User: A tyrosine in bacterial D-xylose 1-dehydrogenase, together with a nearby serine, hydrogen-bonds to an aspartate of my 75-residue minibinder in the modelled complex.

The target is: MELKGKTVLVTGASRGLGRACAIAFAKSGAQIVGTGRDASALAETAAALEALGAQFQLAEIDVTDEAEVIGLVQSLDRIDVLVNNAGIARVAPLLDCSTDEVREIFNINVLGAFIVMREAARKMADQGAGDIINIASDGALRGLPRMSAYAASKHALLGLSRSARLELRPLGIRVLCVCPGAINTTILGEGVEGAINSESLAQLIVRLTEAHRDLVCSELLVQSADLGMAM

The starting binder is: MTYREVAEKLKAMNPEERIAFVKELQKEVEKRIEEGPDPDAYIPANELLFYLEQKLKNPEEGDKAIEKMLEKYSR

Predicted structure:
């Protein structure tokens, strides 16, 4: 789709890939609606968007609060693109992982993503068009030692994406699932050679939405070539 | 710290020091995964450190694992 004058909703826009997506879509002339839970980090995203001269609004939203999500979506005239990116990660060996940790991860990465996708899709169904981009992980496609609940939540998001894709296509809605991976040559510190950076991935996501609507890029696994240590 | 620098430090350590060092790095990587903006960026480090933790339990297997790292990250 042509993005100039379109409305892009980005969850988890306060930092990382979500911030990078907000910026990349703004550079394409889109109006940005961004959400996050950290007001000071959202203010940093606001400053970046202001520097671009972008049209935007940012809201402190908990994606697990259904009423907040409904209220935000109902306040919008349209949603052309959803970047469904809000999520958390936790590290706990299986034998030490509490059920409270599993609940927390699933509430945000699965239930929150579902609520946002459903409400955006309701708006898009009335429009007869839209793109939903669910941000999973390469952990949606494989196991991760010490991160089983995170990997399980991303597998679940992939499952939701696959089902939603079938139901929403007749309504003119594309559902894409992006599974980012990474290589790092640096364990601690800055500057990672060969890593997928958030700006490059955000630019790719913009290009996927710009693809002609007769094409569907349903699932995209983005991995670095240096996964040899993941045995 | 790079993966090569980690391997070089481990090579210079005795088996008990190696285990302690890997556990210390695991805590720092966990913090970056849980608190940082891009948790997926550190998943490979989490996997490597889990692999090392397993291999370092046996000093001979630990030496082989360290040598594999030095060869892989030889730049």
């Amino acid at each position: 789709m042509e993005l100039k004058g379109k409305t892009v909703l980005v969850t988890g826009a306060s930092r990382g890939l979500g911030r990078a997506c907000a910026i990349a879509f703004a550079k394409s002339g889109a109006q940005i609606v961004g959400t996050g839970r950290d007001a000071s980090a959202l203010a940093e995203t606001a400053a970046a968007l202001e520097a671009l001269g972008a049209q935007f609004q940012l809201a402190e939203i908990d994606v697990t609060d259904e009423a907040e999500v409904i209220g935000l979506v109902q306040s919008l005239d349209r949603i052309d693109v959803l970047v469904n990116n809000a999520g958390i990660a936790r590290v706990a060996p299986l034998l030490d992982c509490s059920t409270d940790e599993v609940r927390e991860i699933f509430n945000i990465n699965v239930l929150g993503a579902f609520i946002v996708m459903r409400e955006a899709a309701r708006k898009m169904a009335d429009q007869g068009a839209g793109d939903i981009i669910n941000i999973a992980s390469d952990g949606a496609l494989r196991g991760l030692p010490r991160m089983s609940a995170y990997a399980a939540s991303k597998h679940a998001l992939l499952g939701l994406s696959r089902s939603a894709r079938l139901e929403l296509r007749p309504l003119g809605i594309r559902v894409l699932c992006v599974c980012p991976g990474a290589i790092n040559t640096t364990i601690l510190g800055e500057g990672v050679e060969g890593a997928i950076n958030s700006e490059s991935l955000a630019q790719l996501i913009v290009r996927l939405t710009e693809a002609h609507r007769d094409l569907v890029c349903s699932e995209l696994l983005v991995q670095s070539a240096d996964l040899g240590m993941a045995m | 710290m790079t993966y090569r620098e980690v391997a070089e430090k481990l090579k210079a350590m005795n088996p008990e020091e190696r285990i302690a060092f890997v556990k210390e790095l695991q805590k720092e990587v966990e913090k970056r995964i849980e608190e940082g903006p891009d948790p997926d960026a550190y998943i490979p480090a989490n996997e490597l450190l889990f692999y090392l933790e397993q291999k370092l339990k046996n000093p001979e297997e630990g030496d082989k694992a360290i040598e594999k790292m030095l060869e892989k990250y030889s730049r």

What surrounds that tyrosine?

Advisor: It is target Y150, which joins S137 in holding D40 on the binder's third helix. Farther along that helix, N46, E47 and F50 meet the target loop spanning R142 to R146. The binder's second helix lies against target R90, V91, R146 and L188, while its N-terminal residues gather around target I187. Every structure and binding effect discussed here comes from computation, with nothing measured experimentally.

User: Taking that as the baseline, what happens with E34P and D40P?

Advisor: This mutant ranks far worse. Binder E34 originally rests against target R90 and hydrogen-bonds to the V91 backbone, while D40 bonds to the serine and tyrosine. The mutant cannot be placed reliably, so its contacts are unknown. Proline lacks the carboxylate and can disrupt a helix, which makes either mutation a plausible cause.

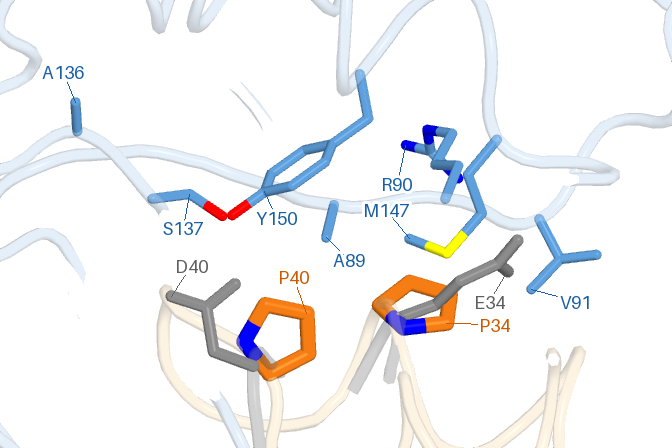
Binder E34P and D40P near target R90, V91, S137 and Y150, with old side chains gray, new ones orange and target residues blue. Dashes in these pictures mark polar contacts in a single prediction; the text counts only contacts that most of the models share.

User: What about Y3S with N46I?

Advisor: The ranking hardly moves, and the baseline stays. Binder Y3 lies along target N184 to I187, whereas serine only grazes that loop. Binder I46 touches target P145 but gives up the asparagine's hydrogen bonds to P145 and R146. Neither original side chain seems essential, though new contacts, such as binder L48 with target I187, may compensate.

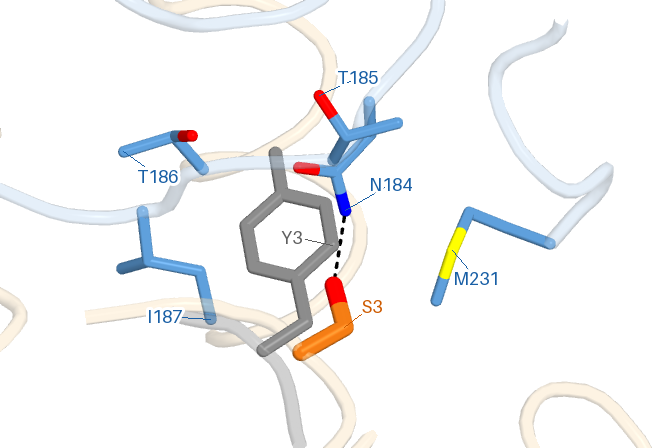
Binder Y3S beside target N184, T185, T186 and I187.

User: And Y3K with N46P?

Advisor: Binding is predicted to be severely impaired. No dependable pose emerges to show what replaces the tyrosine's packing or the asparagine's hydrogen bonds. Since serine and isoleucine are tolerated at these positions, the trouble probably lies in what is introduced: a proline within the third helix, a charge near target I187, or both.

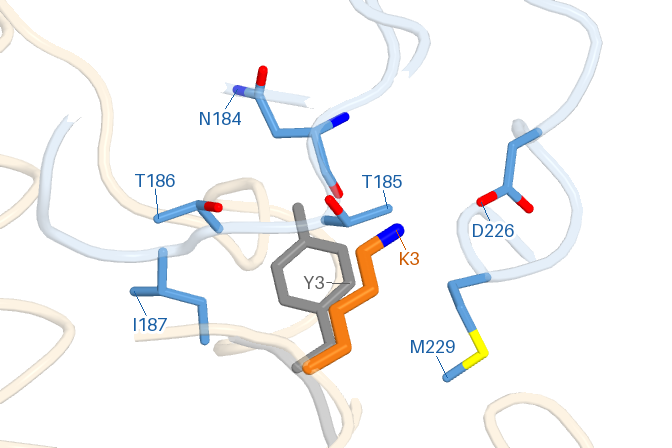
Binder Y3K, overlaid on the baseline's pose, near target N184 to I187.

User: How does V6L fare?

Advisor: It ranks better and becomes the baseline. Both valine and leucine, on the binder's first helix, contact target I187, and the longer leucine may fit that hydrophobic side chain more snugly. Nearby hydrogen bonds also shift: the binder M1 backbone trades target L188 for E190, and binder R32 picks up the L188 backbone.

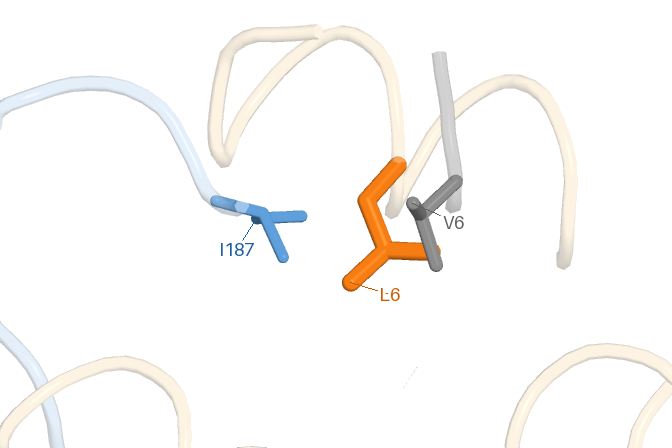
Binder V6L next to target I187.

User: What do R32Y and E34D do?

Advisor: They rank far worse than the baseline. Binder Y32 still leans on target L188 but lacks the arginine's hydrogen bond to its backbone. Binder D34 keeps the glutamate's contacts with target R90 and V91. Elsewhere, binder M1 loses its bond to target E190. These losses may contribute, but they do not clearly explain so large a drop.

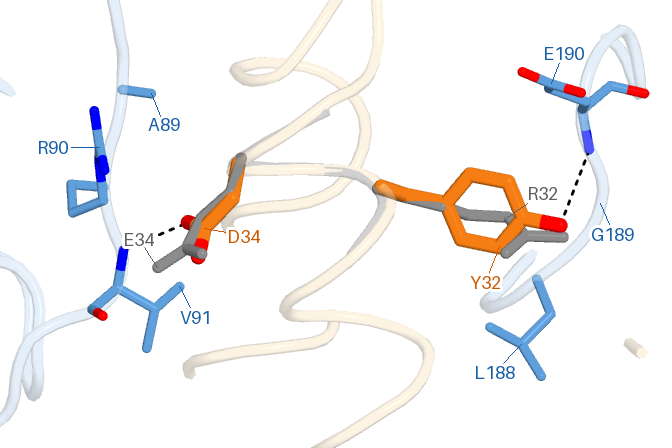
Binder R32Y and E34D with target R90, V91, L188 and G189.

User: Suppose the mutations are T2N and E34I.

Advisor: That pair is predicted to impair binding. Binder position 2 only skims the target with either residue. At position 34, isoleucine cannot supply the side-chain hydrogen bond to target V91, and it sits only loosely by R90. That is the likelier cause, although the two mutations are not separated.

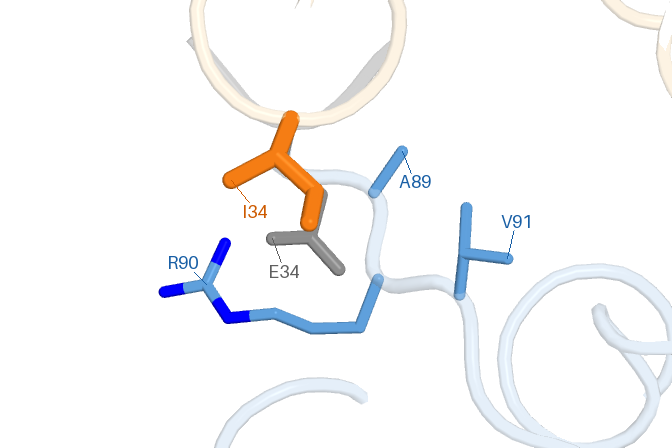
Binder E34I beside target A89, R90 and V91.

User: And V29M with E34F?

Advisor: This mutant ranks worse. Binder M29, like the valine, makes only glancing contact. Binder F34 keeps the packing against target R90 but loses the V91 hydrogen bond, suggesting that hydrophobic bulk does not replace a polar contact with this stretch of backbone. A contribution from V29M remains possible.

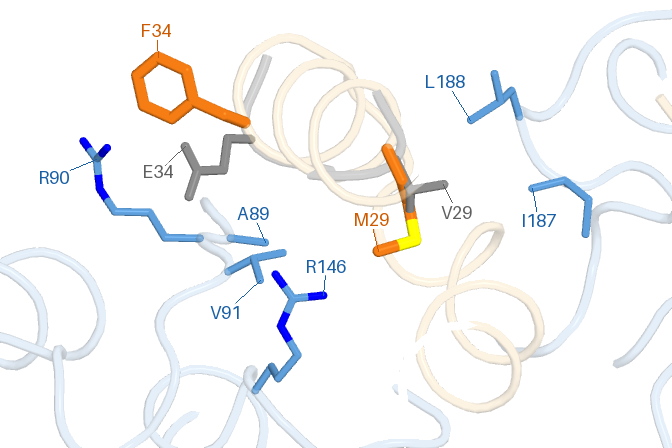
Binder V29M and E34F among target R90, V91, R146 and L188.

User: What comes of A41D and Y51F?

Advisor: Predicted binding is essentially unchanged, so neither is kept. Binder A41 rests on target I183, while aspartate hydrogen-bonds to that residue's backbone and to N197. Binder Y51 touches target M231, but phenylalanine merely brushes P145. The gains and losses may cancel, or the new bonds may only repay the cost of taking water away from a carboxylate.

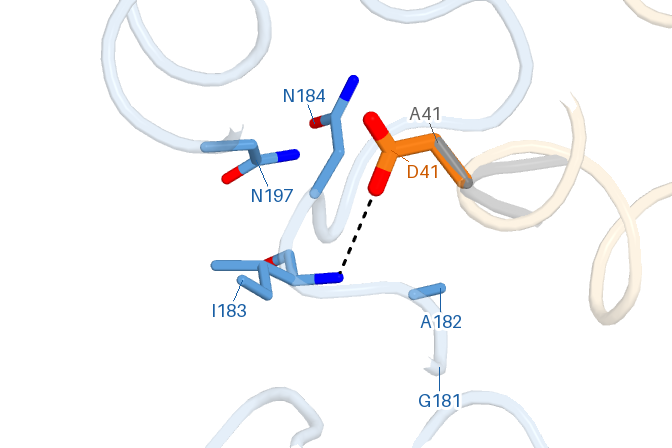
Binder A41D near target I183, N184 and N197.

User: How about E30D and R32K?

Advisor: Together they are predicted to improve binding, and both enter the baseline. Each shortens a side chain on the second helix while keeping its charge. Binder D30 retains the salt bridge to target R146 and the contact with V91. Binder K32 stays against target L188 without the arginine's backbone bond. Binder L25 now reaches target I187 and L188, so the helix may seat more closely, though neither mutation can be credited alone.

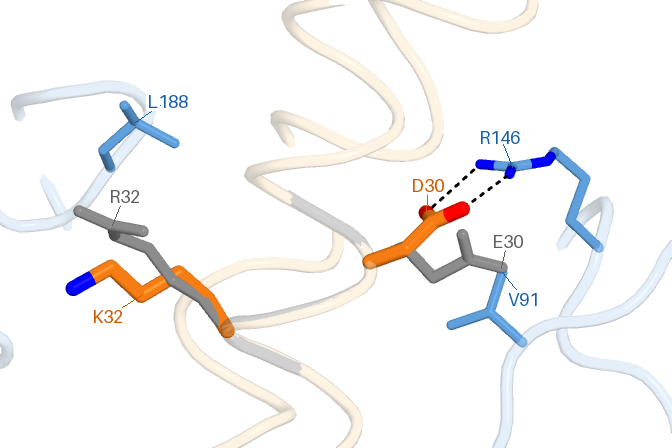
Binder E30D and R32K with target V91, R146 and L188.

User: What does Y73F do?

Advisor: It ranks level with the baseline and is set aside. On the binder's fourth helix, tyrosine scarcely reaches target M231, while phenylalanine settles against it. That nonpolar contact apparently adds little.

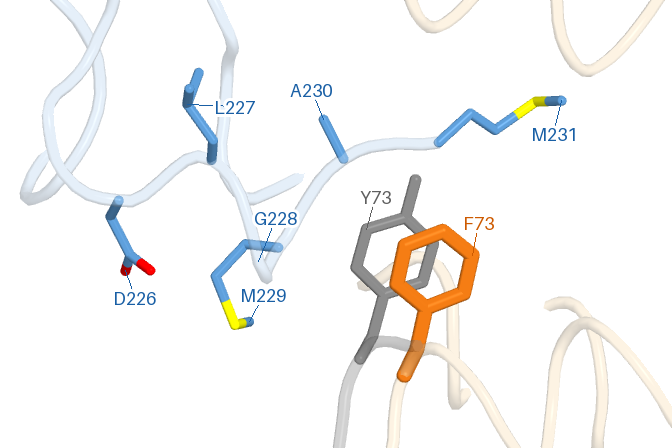
Binder Y73F near target L227, M229 and M231.

User: And V29L?

Advisor: No real change in binding is predicted, so valine stays. Leucine turns a marginal approach to target L188 into direct packing, but binder M1 loses its packing with target I187, and binder Y42 with target G189. Contact seems to be redistributed without a net gain.

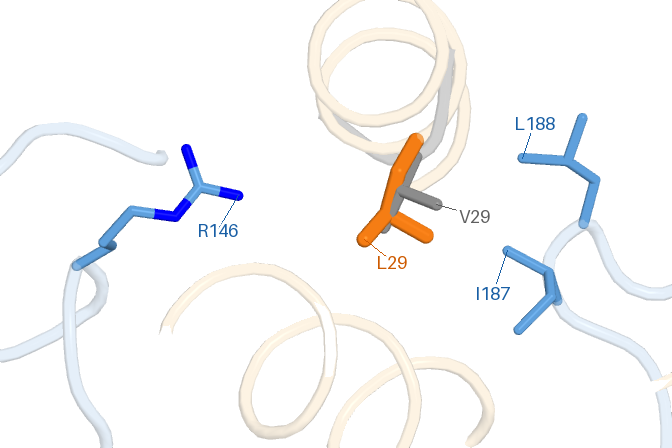
Binder V29L beside target R146, I187 and L188.

User: What if P44Y is combined with Y73F?

Advisor: The mutant ranks better, and both mutations carry forward. Binder P44 sits on target A182, whereas tyrosine reaches L227. Binder F73 is only faintly in touch with the target here. Because Y73F alone is neutral on the same baseline, P44Y probably supplies the gain. Its ring offers a broad surface to the leucine, and removing a proline may also ease the third helix.

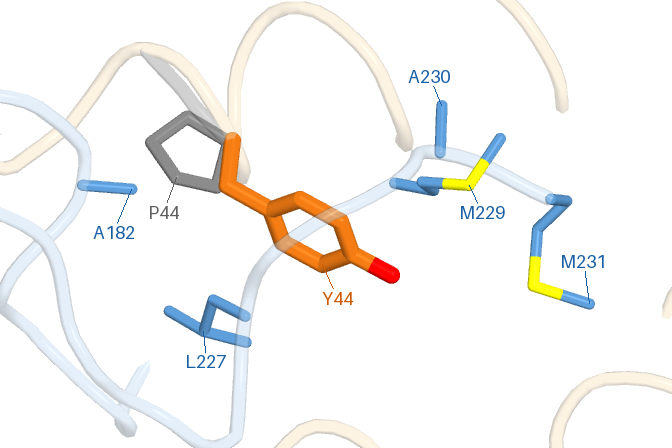
Binder P44Y with target A182, L227 and M231.

User: How does E28I compare?

Advisor: It ranks about the same, leaving the baseline as it is. Glutamate and isoleucine both lie against target L188, while binder L25 loses contact with target I187 in the mutant. The glutamate's methylene groups may already provide all the nonpolar surface this spot can use.

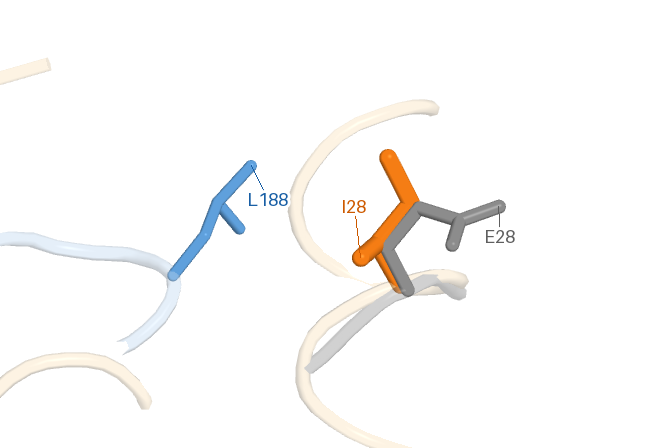
Binder E28I next to target L188.

User: What about Y3K with I43K?

Advisor: A large loss of binding is predicted. Binder Y3 contacts target T185, I187 and L227, but lysine finds no lasting partner. Binder K43 keeps the isoleucine's contact with target L144, adding a salt bridge to D138 and hydrogen bonds to S137 and the P180 backbone. Burying its charge may cost more than those bonds return. However, both mutants containing Y3K rank far worse, so I43K cannot be singled out.

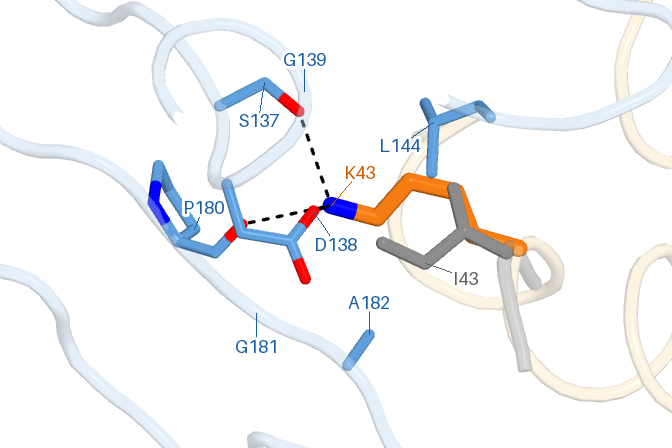
Binder I43K among target S137, D138, L144 and P180.

User: And M1L with D40E?

Advisor: This pair ranks worse and is not kept. Binder L1 preserves the methionine's packing and backbone bonds around target I187 and E190. Binder E40, like the aspartate, bonds to target S137 and Y150 and touches P180. The contacts do not explain the decline, though the longer glutamate might be strained in the same space.

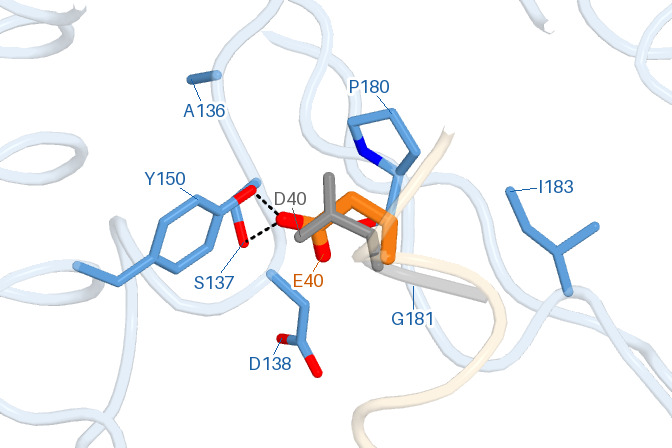
Binder D40E beside target S137, Y150 and P180.

User: Which design is best overall, and what does this target want from a binder?

Advisor: The best carries V6L, E30D, R32K, P44Y and Y73F. It ranks far better than the start, and its interface is predicted with confidence.

Its sequence is: MTYRELAEKLKAMNPEERIAFVKELQKEVDKKIEEGPDPDAYIYANELLFYLEQKLKNPEEGDKAIEKMLEKFSR

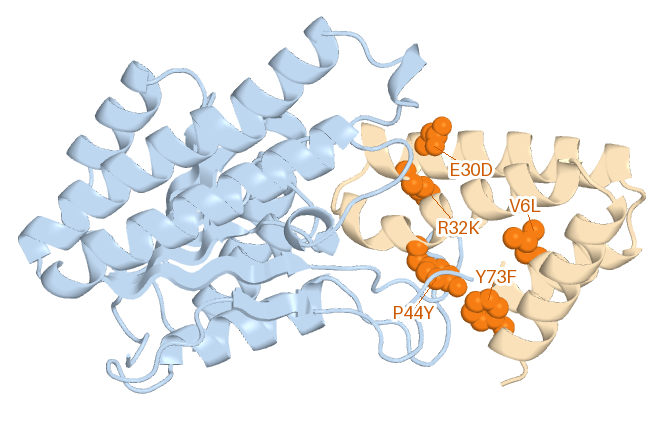
The whole final complex, with the target pale blue, the binder pale orange and side chains that differ from the start as orange spheres.

The predictions favor nonpolar cover for target I187 and L188, supplied by leucines at binder positions 6 and 25 and the carbon chains of E28 and K32. They also favor tyrosine at binder position 44, facing target L227. Extra hydrophobicity at binder positions 28, 29 or 73 brings no evident benefit alone.

Among polar contacts, the favored binder keeps a short acid at position 40 for target S137 and Y150, and glutamate at 34 for target R90 and V91. Binder D30, favored jointly with K32, pairs with target R146, and binder E47 pairs with target R142. Binder I43 remains hydrophobic against target L144.

The predictions argue against prolines at binder positions 34, 40 and 46, lysines at 3 and 43, tyrosine at 32, and replacing E34 or lengthening D40. Each of those cautions comes from paired mutations, so it is firmer for the combination than for any single residue.